The target was the bacterial F0F1 ATP synthase subunit epsilon.

Target sequence: MSDFFDLTIYSPEDIIFNNQAVELNATNSVGDFGILPGHTFFSSNIISCNLTFKSKEGTLKKYKVGPGLISVKSDKVIVVLETAENINI

Starting nanobody, numbered sequentially along the chain: EVQLVESGGGLVEAGGSLRLSCVASGLTSSIFLMAWFRQVPGQEREFVSHILWSTGRTYYADSVKGRFTISRDNAKNAMYLQMNELKPDDTAVYYCAAHRIPGIYSTSPGQYDFWGQGTQVTVSS

Here is the predicted structure of the unmutated complex.
């Protein structure tokens, strides 16, 4: 099992993040969920929420996001968002 | 294929404590995440706490943070919920739940594959 997953986060105008991460947390229509390394498959919607992830270096990043989608295949995670605003606190 | 049995519920005065237990049996080696939920009649099930089975990492609903502690004993395939400083609003049926898909954690009851039958907790004022 890998200690990391590859995370790519798109907005319409930019690639917000494209590196390795250790955890991602977001909200879908049924509740909060999180992604850790070592899973095989998961897909979900994302509703407007605070999306957080931790980079491989341990840096916590936080974004206020609009609706989007997440696709997880093995250790590759792709997130596509309608809007995203960096709100690191 | 996985069976969950709760115990430890009861009647307690406000400010008191209870310890709930959940014992898992069957194909327990595949469990990734275990959780406590609670439900008041006529309301949706409410997330209380979960614990990642392999690491012991915990997460709590804001309403119980600081008062409740989730823990596990992997040798006994058991999960515990220590409930301190109980309030009348904590009165509910408490359910044990388990989820097997690795790498995904959730506070939604719909993501959990296996459920116990529940144990009643009643907190009197």
């Amino acid at each position: 099992m890998s200690d990391f997953f590859d995370l790519t986060i798109y907005s319409p105008e930019d690639i917000i993040f494209n590196n390795q991460a250790v955890e991602l947390n977001a909200t879908n229509s049924v509740g909060d969920f999180g992604i850790l390394p070592g899973h095989t498959f998961f897909s979900s919607n994302i509703i407007s929420c605070n999306l957080t992830f931790k980079s491989k270096e341990g840096t916590l990043k936080k974004y206020k996001v609009g609706p989007g989608l997440i696709s997880v295949k093995s250790d590759k995670v792709i997130v596509v968002l309608e809007t995203a605003e960096n709100i690191n606190i | 294929e996985v069976q969950l049995v709760e115990s430890g519920g009861g009647l307690v005065e406000a400010g008191g404590s209870l310890r709930l237990s959940c014992v898992a049996s069957g194909l327990t080696s595949s469990i990734f995440l275990m959780a406590w939920f609670r439900q008041v009649p006529g309301q949706e099930r409410e997330f209380v706490s979960h614990i990642l089975w392999s690491t012991g990492r915990t997460y709590y609903a804001d309403s119980v943070k600081g008062r409740f502690t989730i823990s596990r004993d992997n040798a006994k395939n058991a999960m515990y919920l220590q409930m301190n400083e109980l309030k009348p609003d904590d009165t509910a049926v408490y359910y044990c739940a388990a989820h097997r898909i690795p790498g995904i954690y959730s506070t939604s009851p719909g993501q959990y594959d296996f459920w116990g039958q529940g144990t009643q907790v009643t907190v009197s004022s």

All structures and binding outcomes here were computed, not measured.

The first variant combined Leu52His, Arg57Tyr and Ser108Thr, and it was predicted to bind worse than the starting design, which remained the baseline. In the binder's CDR2, Arg57 had formed a salt bridge with target Glu23 and Leu52 had grazed target Leu36, while Ser108 in CDR3 had rested against target Val30. The variant could not be placed reliably on the target. Tyrosine lacks the charge for a salt bridge, a plausible cost, although any of the swaps could have contributed.

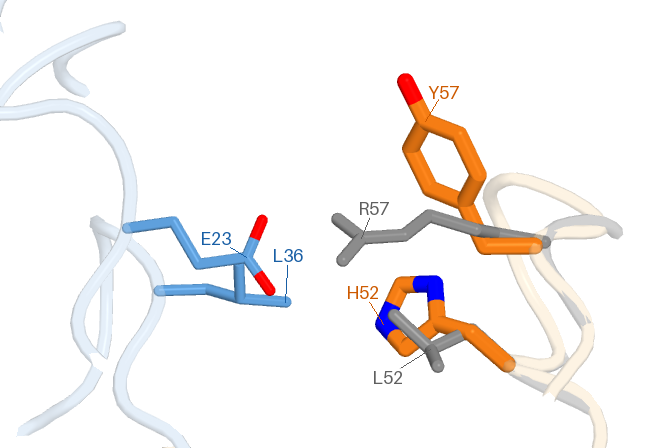
Arg57Tyr and Leu52His are overlaid on the baseline pose near target Glu23 and Leu36, with old side chains gray, new ones orange and target residues blue. Throughout, dashed lines are the polar contacts of just the one model drawn; only those that persist from model to model count as bonds in the text.

Phe32Tyr, in CDR1, reduced predicted binding. The phenylalanine had made only glancing contact with target Leu36, and the tyrosine variant gave no dependable complex. So slight a contact did not explain why an added hydroxyl mattered.

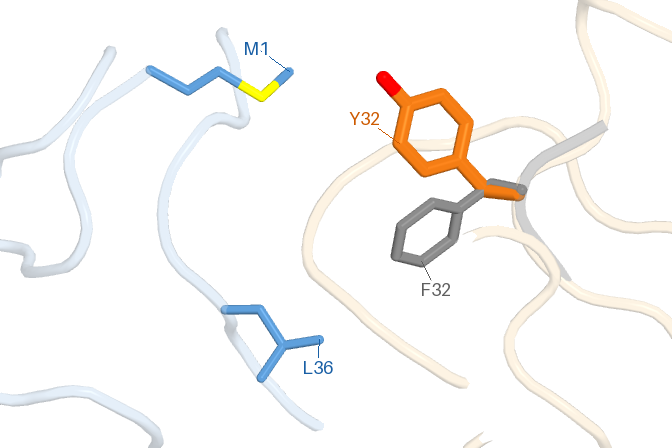
Phe32Tyr is overlaid on the baseline pose beside target Met1 and Leu36.

With Leu52Pro and Gly103Ala, predicted affinity was lower. Binder Leu52 had only brushed target Leu36, but Gly103 in CDR3 had hydrogen-bonded to that residue, backbone to backbone. No trustworthy pose emerged afterward. Proline restricts the backbone and alanine disfavors some conformations open to glycine, so either swap may have distorted a binding loop.

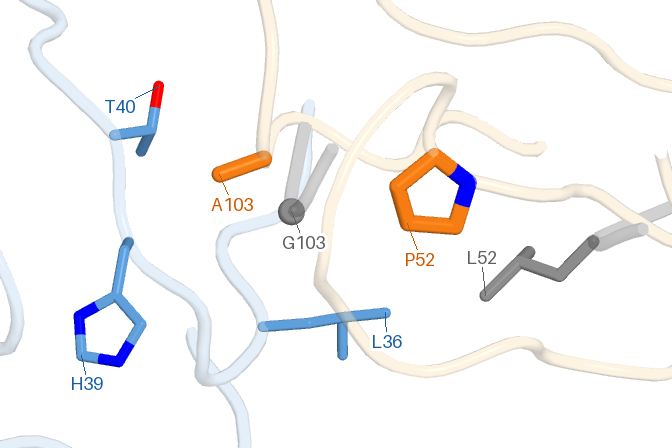
Gly103Ala and Leu52Pro are shown with target Leu36, His39 and Thr40.

The CDR2 variant Tyr59Pro was predicted to bind worse. The tyrosine had lain just within reach of target Asp32, and the variant's placement was uncertain. Proline removes both the aromatic side chain and the backbone NH, so it may have disturbed the nanobody's local structure as well as that small contact.

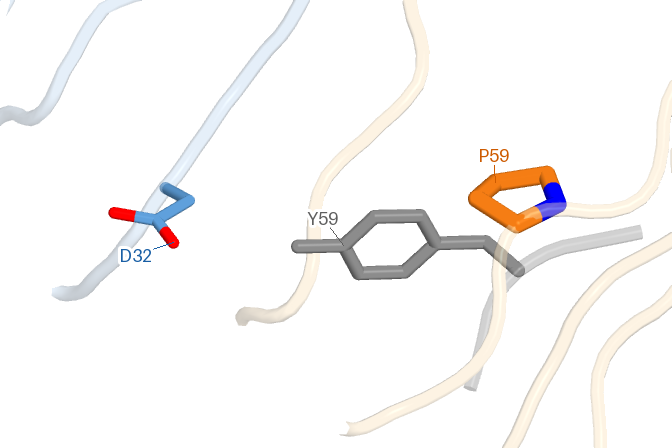
Tyr59Pro is shown with target Asp32.

Ser54Asp, Arg100Thr and Gln111Glu together improved predicted binding and entered the baseline. Neither position 54 in CDR2 nor positions 100 and 111 in CDR3 touched the target consistently, before or after, so contacts did not explain the gain. Each swap made the binder more negative, but neither the role of charge nor that of any single swap was isolated.

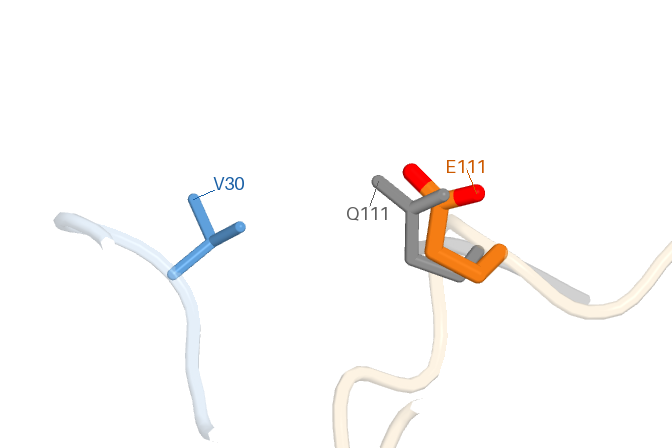
Gln111Glu is shown with target Val30.

Ile104Val, in CDR3, left predicted binding essentially unchanged, and the baseline kept isoleucine. Isoleucine had packed against target Thr40 and Phe42; valine met both and also target Ile35. Both side chains are hydrophobic and branch at the beta carbon, which probably let them fill this patch similarly.

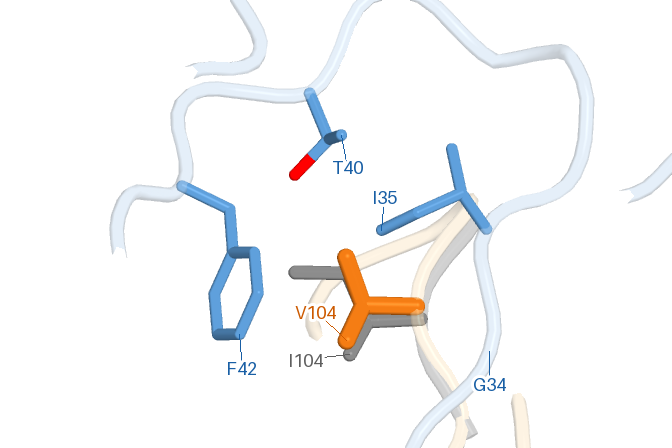
Ile104Val is shown among target Gly34, Ile35, Thr40 and Phe42.

The variant carrying Ile101Ala and Tyr105Thr was predicted to bind better and became the baseline. Binder position 101 skimmed target Thr40 with either side chain. Further along CDR3, Tyr105 had hydrogen-bonded to target Glu23 and lain against Glu23, Phe33, Gly34 and Leu36. Threonine gave up those contacts, kept the backbone pairing with target Gly34 and added a hydrogen bond to that residue's backbone. Elsewhere, binder Tyr59 gained a hydrogen bond to target Asp32.

Threonine favors extended strands and holds its hydroxyl near the main chain, which may have suited this target strand better than a large ring did. The gain, however, belonged to the two swaps jointly.

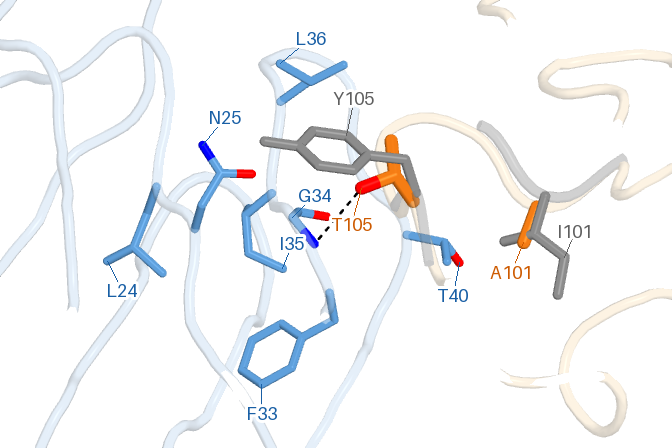
Tyr105Thr and Ile101Ala are shown with target residues including Phe33, Gly34, Leu36 and Thr40.

Arg57Ser with Thr105Tyr made predicted affinity much lower, and no reliable pose was found. Serine could not replace the arginine's salt bridge to target Glu23, while restoring tyrosine removed the threonine hydroxyl beside the backbone of target Gly34. Both losses were plausible causes, and this variant could not separate them.

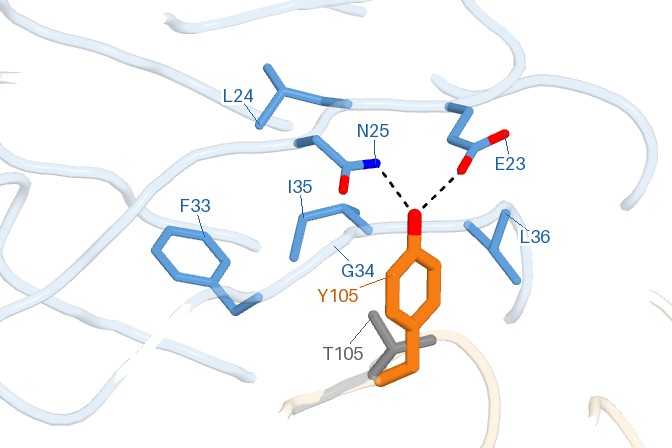
Thr105Tyr is shown with target residues including Glu23, Phe33, Gly34 and Leu36.

Pairing Ile104Thr with Thr105Leu greatly reduced predicted binding. In the baseline, binder Ile104 had leaned on target Phe42 and binder Thr105 had hydrogen-bonded to target Gly34; the variant's contacts could not be assigned. The swaps put a polar group where a hydrophobic one had been, and the reverse next door, possibly mismatching both sites.

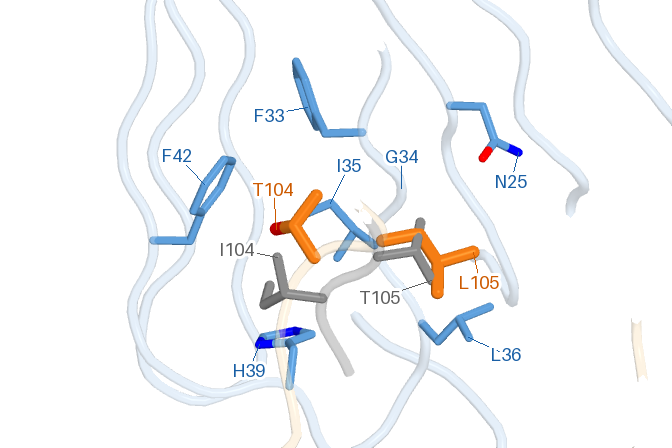
Ile104Thr and Thr105Leu are overlaid on the baseline pose near target Phe33, Gly34, Leu36 and Phe42.

Ile104Asn alone was predicted to bind far worse. The isoleucine had packed against target Phe42, whereas the asparagine variant had no well-defined placement. A polar amide is a poor substitute for hydrocarbon beside a phenyl ring. Together with the tolerance for valine, this suggested that position 104 needed a nonpolar side chain.

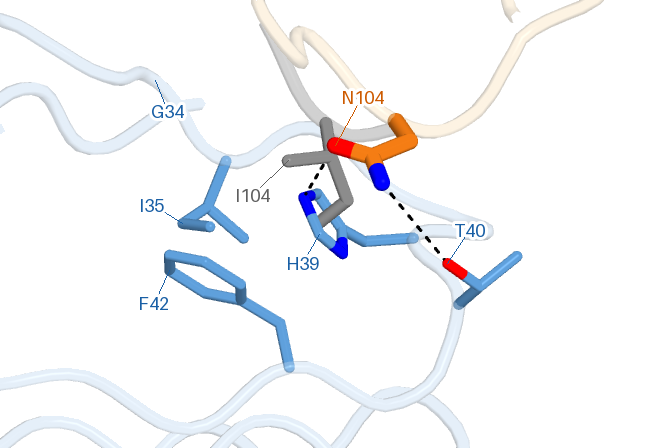
Ile104Asn is shown with target residues including Ile35, Thr40 and Phe42.

For Pro102Gly, Gly103Phe and Thr105Ser, predicted affinity was far lower, with no credible pose. These binder positions had made backbone hydrogen bonds to target Thr40, Leu36 and Gly34, respectively, and the proline had also rested on Thr40. Losing proline's rigidity, adding bulk at the glycine or removing threonine's branch could each have upset that alignment.

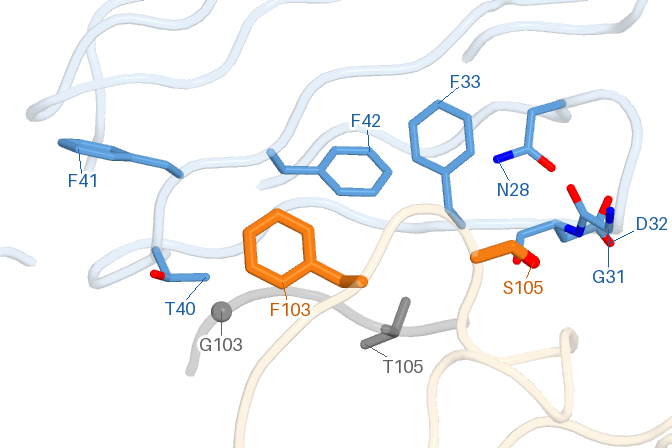
Gly103Phe and Thr105Ser are overlaid on the baseline pose near target Asp32, Phe33, Thr40 and Phe42.

His99Arg greatly improved predicted binding and was carried into the baseline. Neither histidine nor arginine at this position, at the start of CDR3, made a persistent contact with the target. An effect on the loop's shape was conceivable, but the contacts offered no explanation.

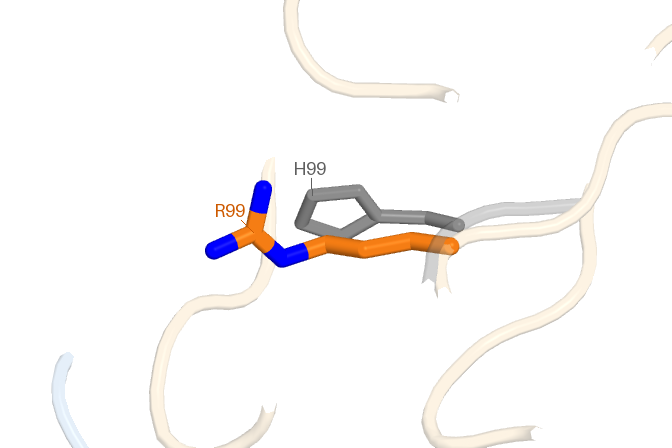
His99Arg is shown with no target residue close enough to be drawn.

With Ile104Leu, the nanobody was predicted to bind much worse. Isoleucine had sat against target Thr40 and Phe42, and the leucine variant could not be positioned with confidence. Leucine is the same size and similarly hydrophobic but branches one carbon farther out. Since valine had been tolerated in an earlier baseline, the site appeared to favor beta branching as well as nonpolar character.

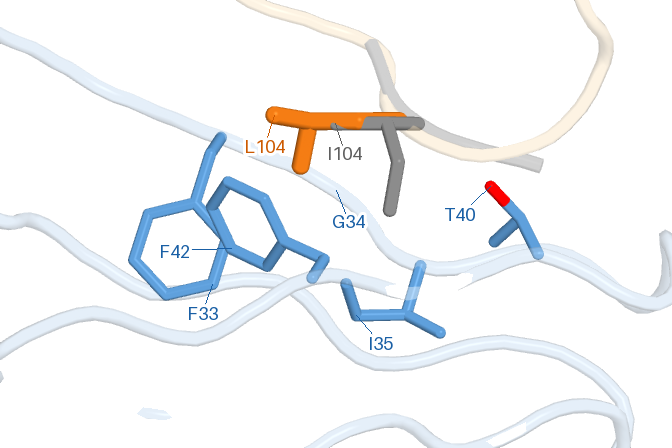
Ile104Leu is overlaid on the baseline pose near target Ile35, Thr40 and Phe42.

Glu111Ile sharply lowered predicted affinity. In this baseline the glutamate lightly touched target Phe42, and after the swap no dependable complex was obtained. That marginal contact did not account for so large a loss. Glutamine and glutamate had both been workable here, so a polar side chain may have helped support CDR3.

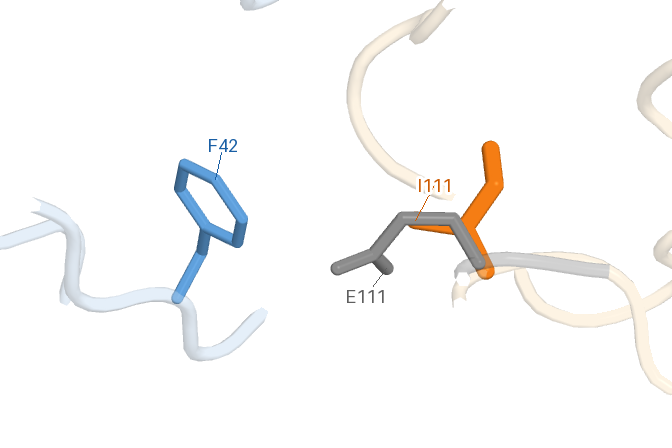
Glu111Ile is overlaid on the baseline pose beside target Phe42.

Leu52Gly, Thr105Tyr and Thr107Ser together strongly reduced predicted binding and left the pose uncertain. Binder Leu52 had by now settled against target Leu36, and binder Thr105 still bonded to target Gly34. Thr107, in CDR3, had packed against target Asp32 and hydrogen-bonded to its backbone through both main chain and side chain. Glycine removed the leucine's packing surface, tyrosine replaced a short hydroxyl side chain with a long one, and serine lacked threonine's methyl group; any of these could have contributed.

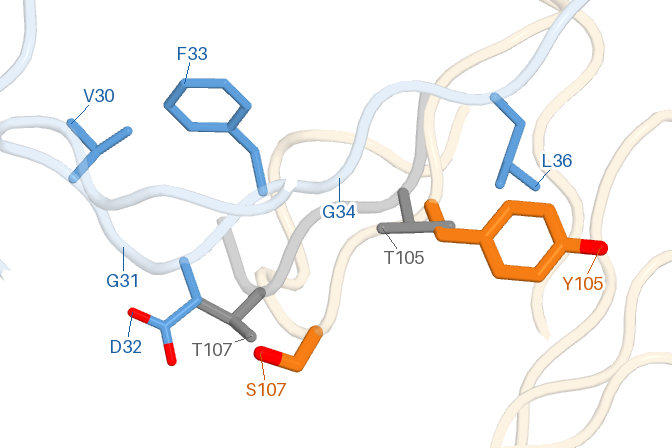
Thr105Tyr and Thr107Ser are shown with target residues including Asp32, Phe33, Gly34 and Leu36.

The combination of Arg57Tyr, Thr107Arg and Ser108Trp was predicted to bind far worse. It removed the charge that had paired with target Glu23 and put bulky side chains where small ones had fitted against target Asp32 and Val30. Crowding and the lost salt bridge were reasonable suspects, though there was no reliable pose to confirm either.

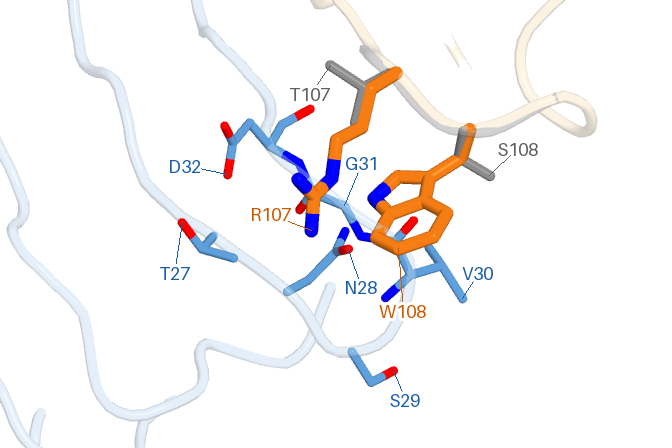
Thr107Arg and Ser108Trp are overlaid on the baseline pose near target Val30, Gly31 and Asp32.

Thr107Glu on its own gave much lower predicted affinity and no convincing placement. Threonine's side chain had hydrogen-bonded to the backbone of target Asp32. Glutamate is longer, lacks that hydroxyl and would bring negative charge toward the aspartate, so poor fit and repulsion may both have played a part.

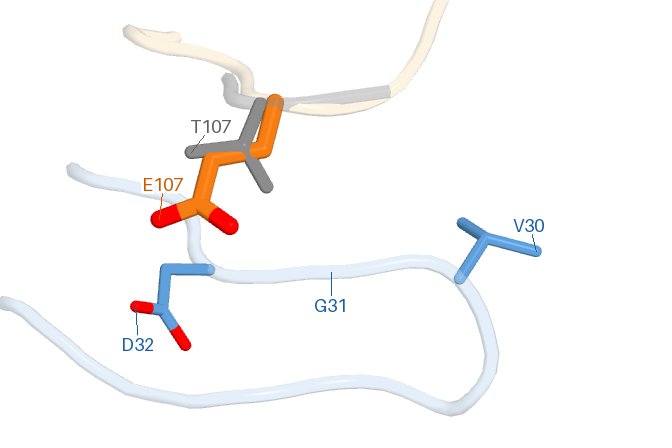
Thr107Glu is overlaid on the baseline pose near target Val30, Gly31 and Asp32.

The best design overall carried Ser54Asp, His99Arg, Arg100Thr, Ile101Ala, Tyr105Thr and Gln111Glu. It was predicted to bind far better than the starting nanobody, and its interface was modelled with moderate confidence.

Final sequence: EVQLVESGGGLVEAGGSLRLSCVASGLTSSIFLMAWFRQVPGQEREFVSHILWDTGRTYYADSVKGRFTISRDNAKNAMYLQMNELKPDDTAVYYCAARTAPGITSTSPGEYDFWGQGTQVTVSS

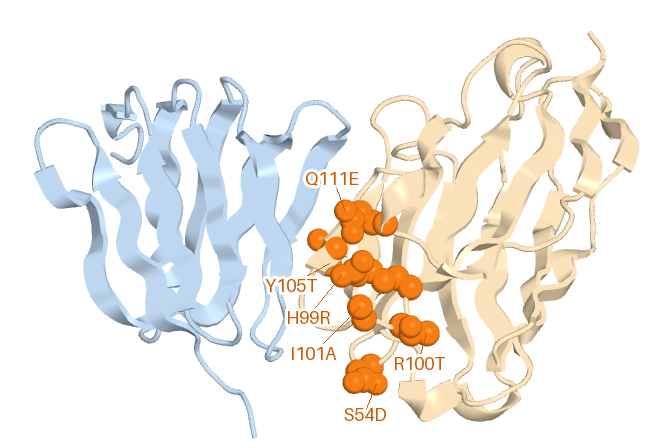
The final complex is shown with the target pale blue, the binder pale orange and the side chains that differ from the start as orange spheres.

Taken together, the predictions favored a CDR3 that paired with the target's backbone, with binder Pro102, Gly103, Thr105 and Thr107 hydrogen-bonded to target Thr40, Leu36, Gly34 and Asp32, respectively. Threonine at 105 and 107 appeared well suited because its short side chain could also bond to that backbone. Position 104 favored a beta-branched hydrophobic residue, isoleucine or valine, against target Thr40 and Phe42. Around this core, binder Ser108 met target Val30, while CDR2 supplied hydrophobic Leu52 for target Leu36, positive Arg57 for target Glu23 and hydrogen-bonding Tyr59 for target Asp32. Arginine at binder position 99 was strongly favored despite having no steady contact.

The clearest things to avoid, judging from single swaps, were leucine or asparagine at binder position 104, glutamate at 107, isoleucine at 111, proline at 59 and tyrosine at 32. Less certainly, because those swaps came in groups, the predictions also favored keeping Leu52, Arg57 and Pro102 and avoiding added bulk at 103, 105 and 108.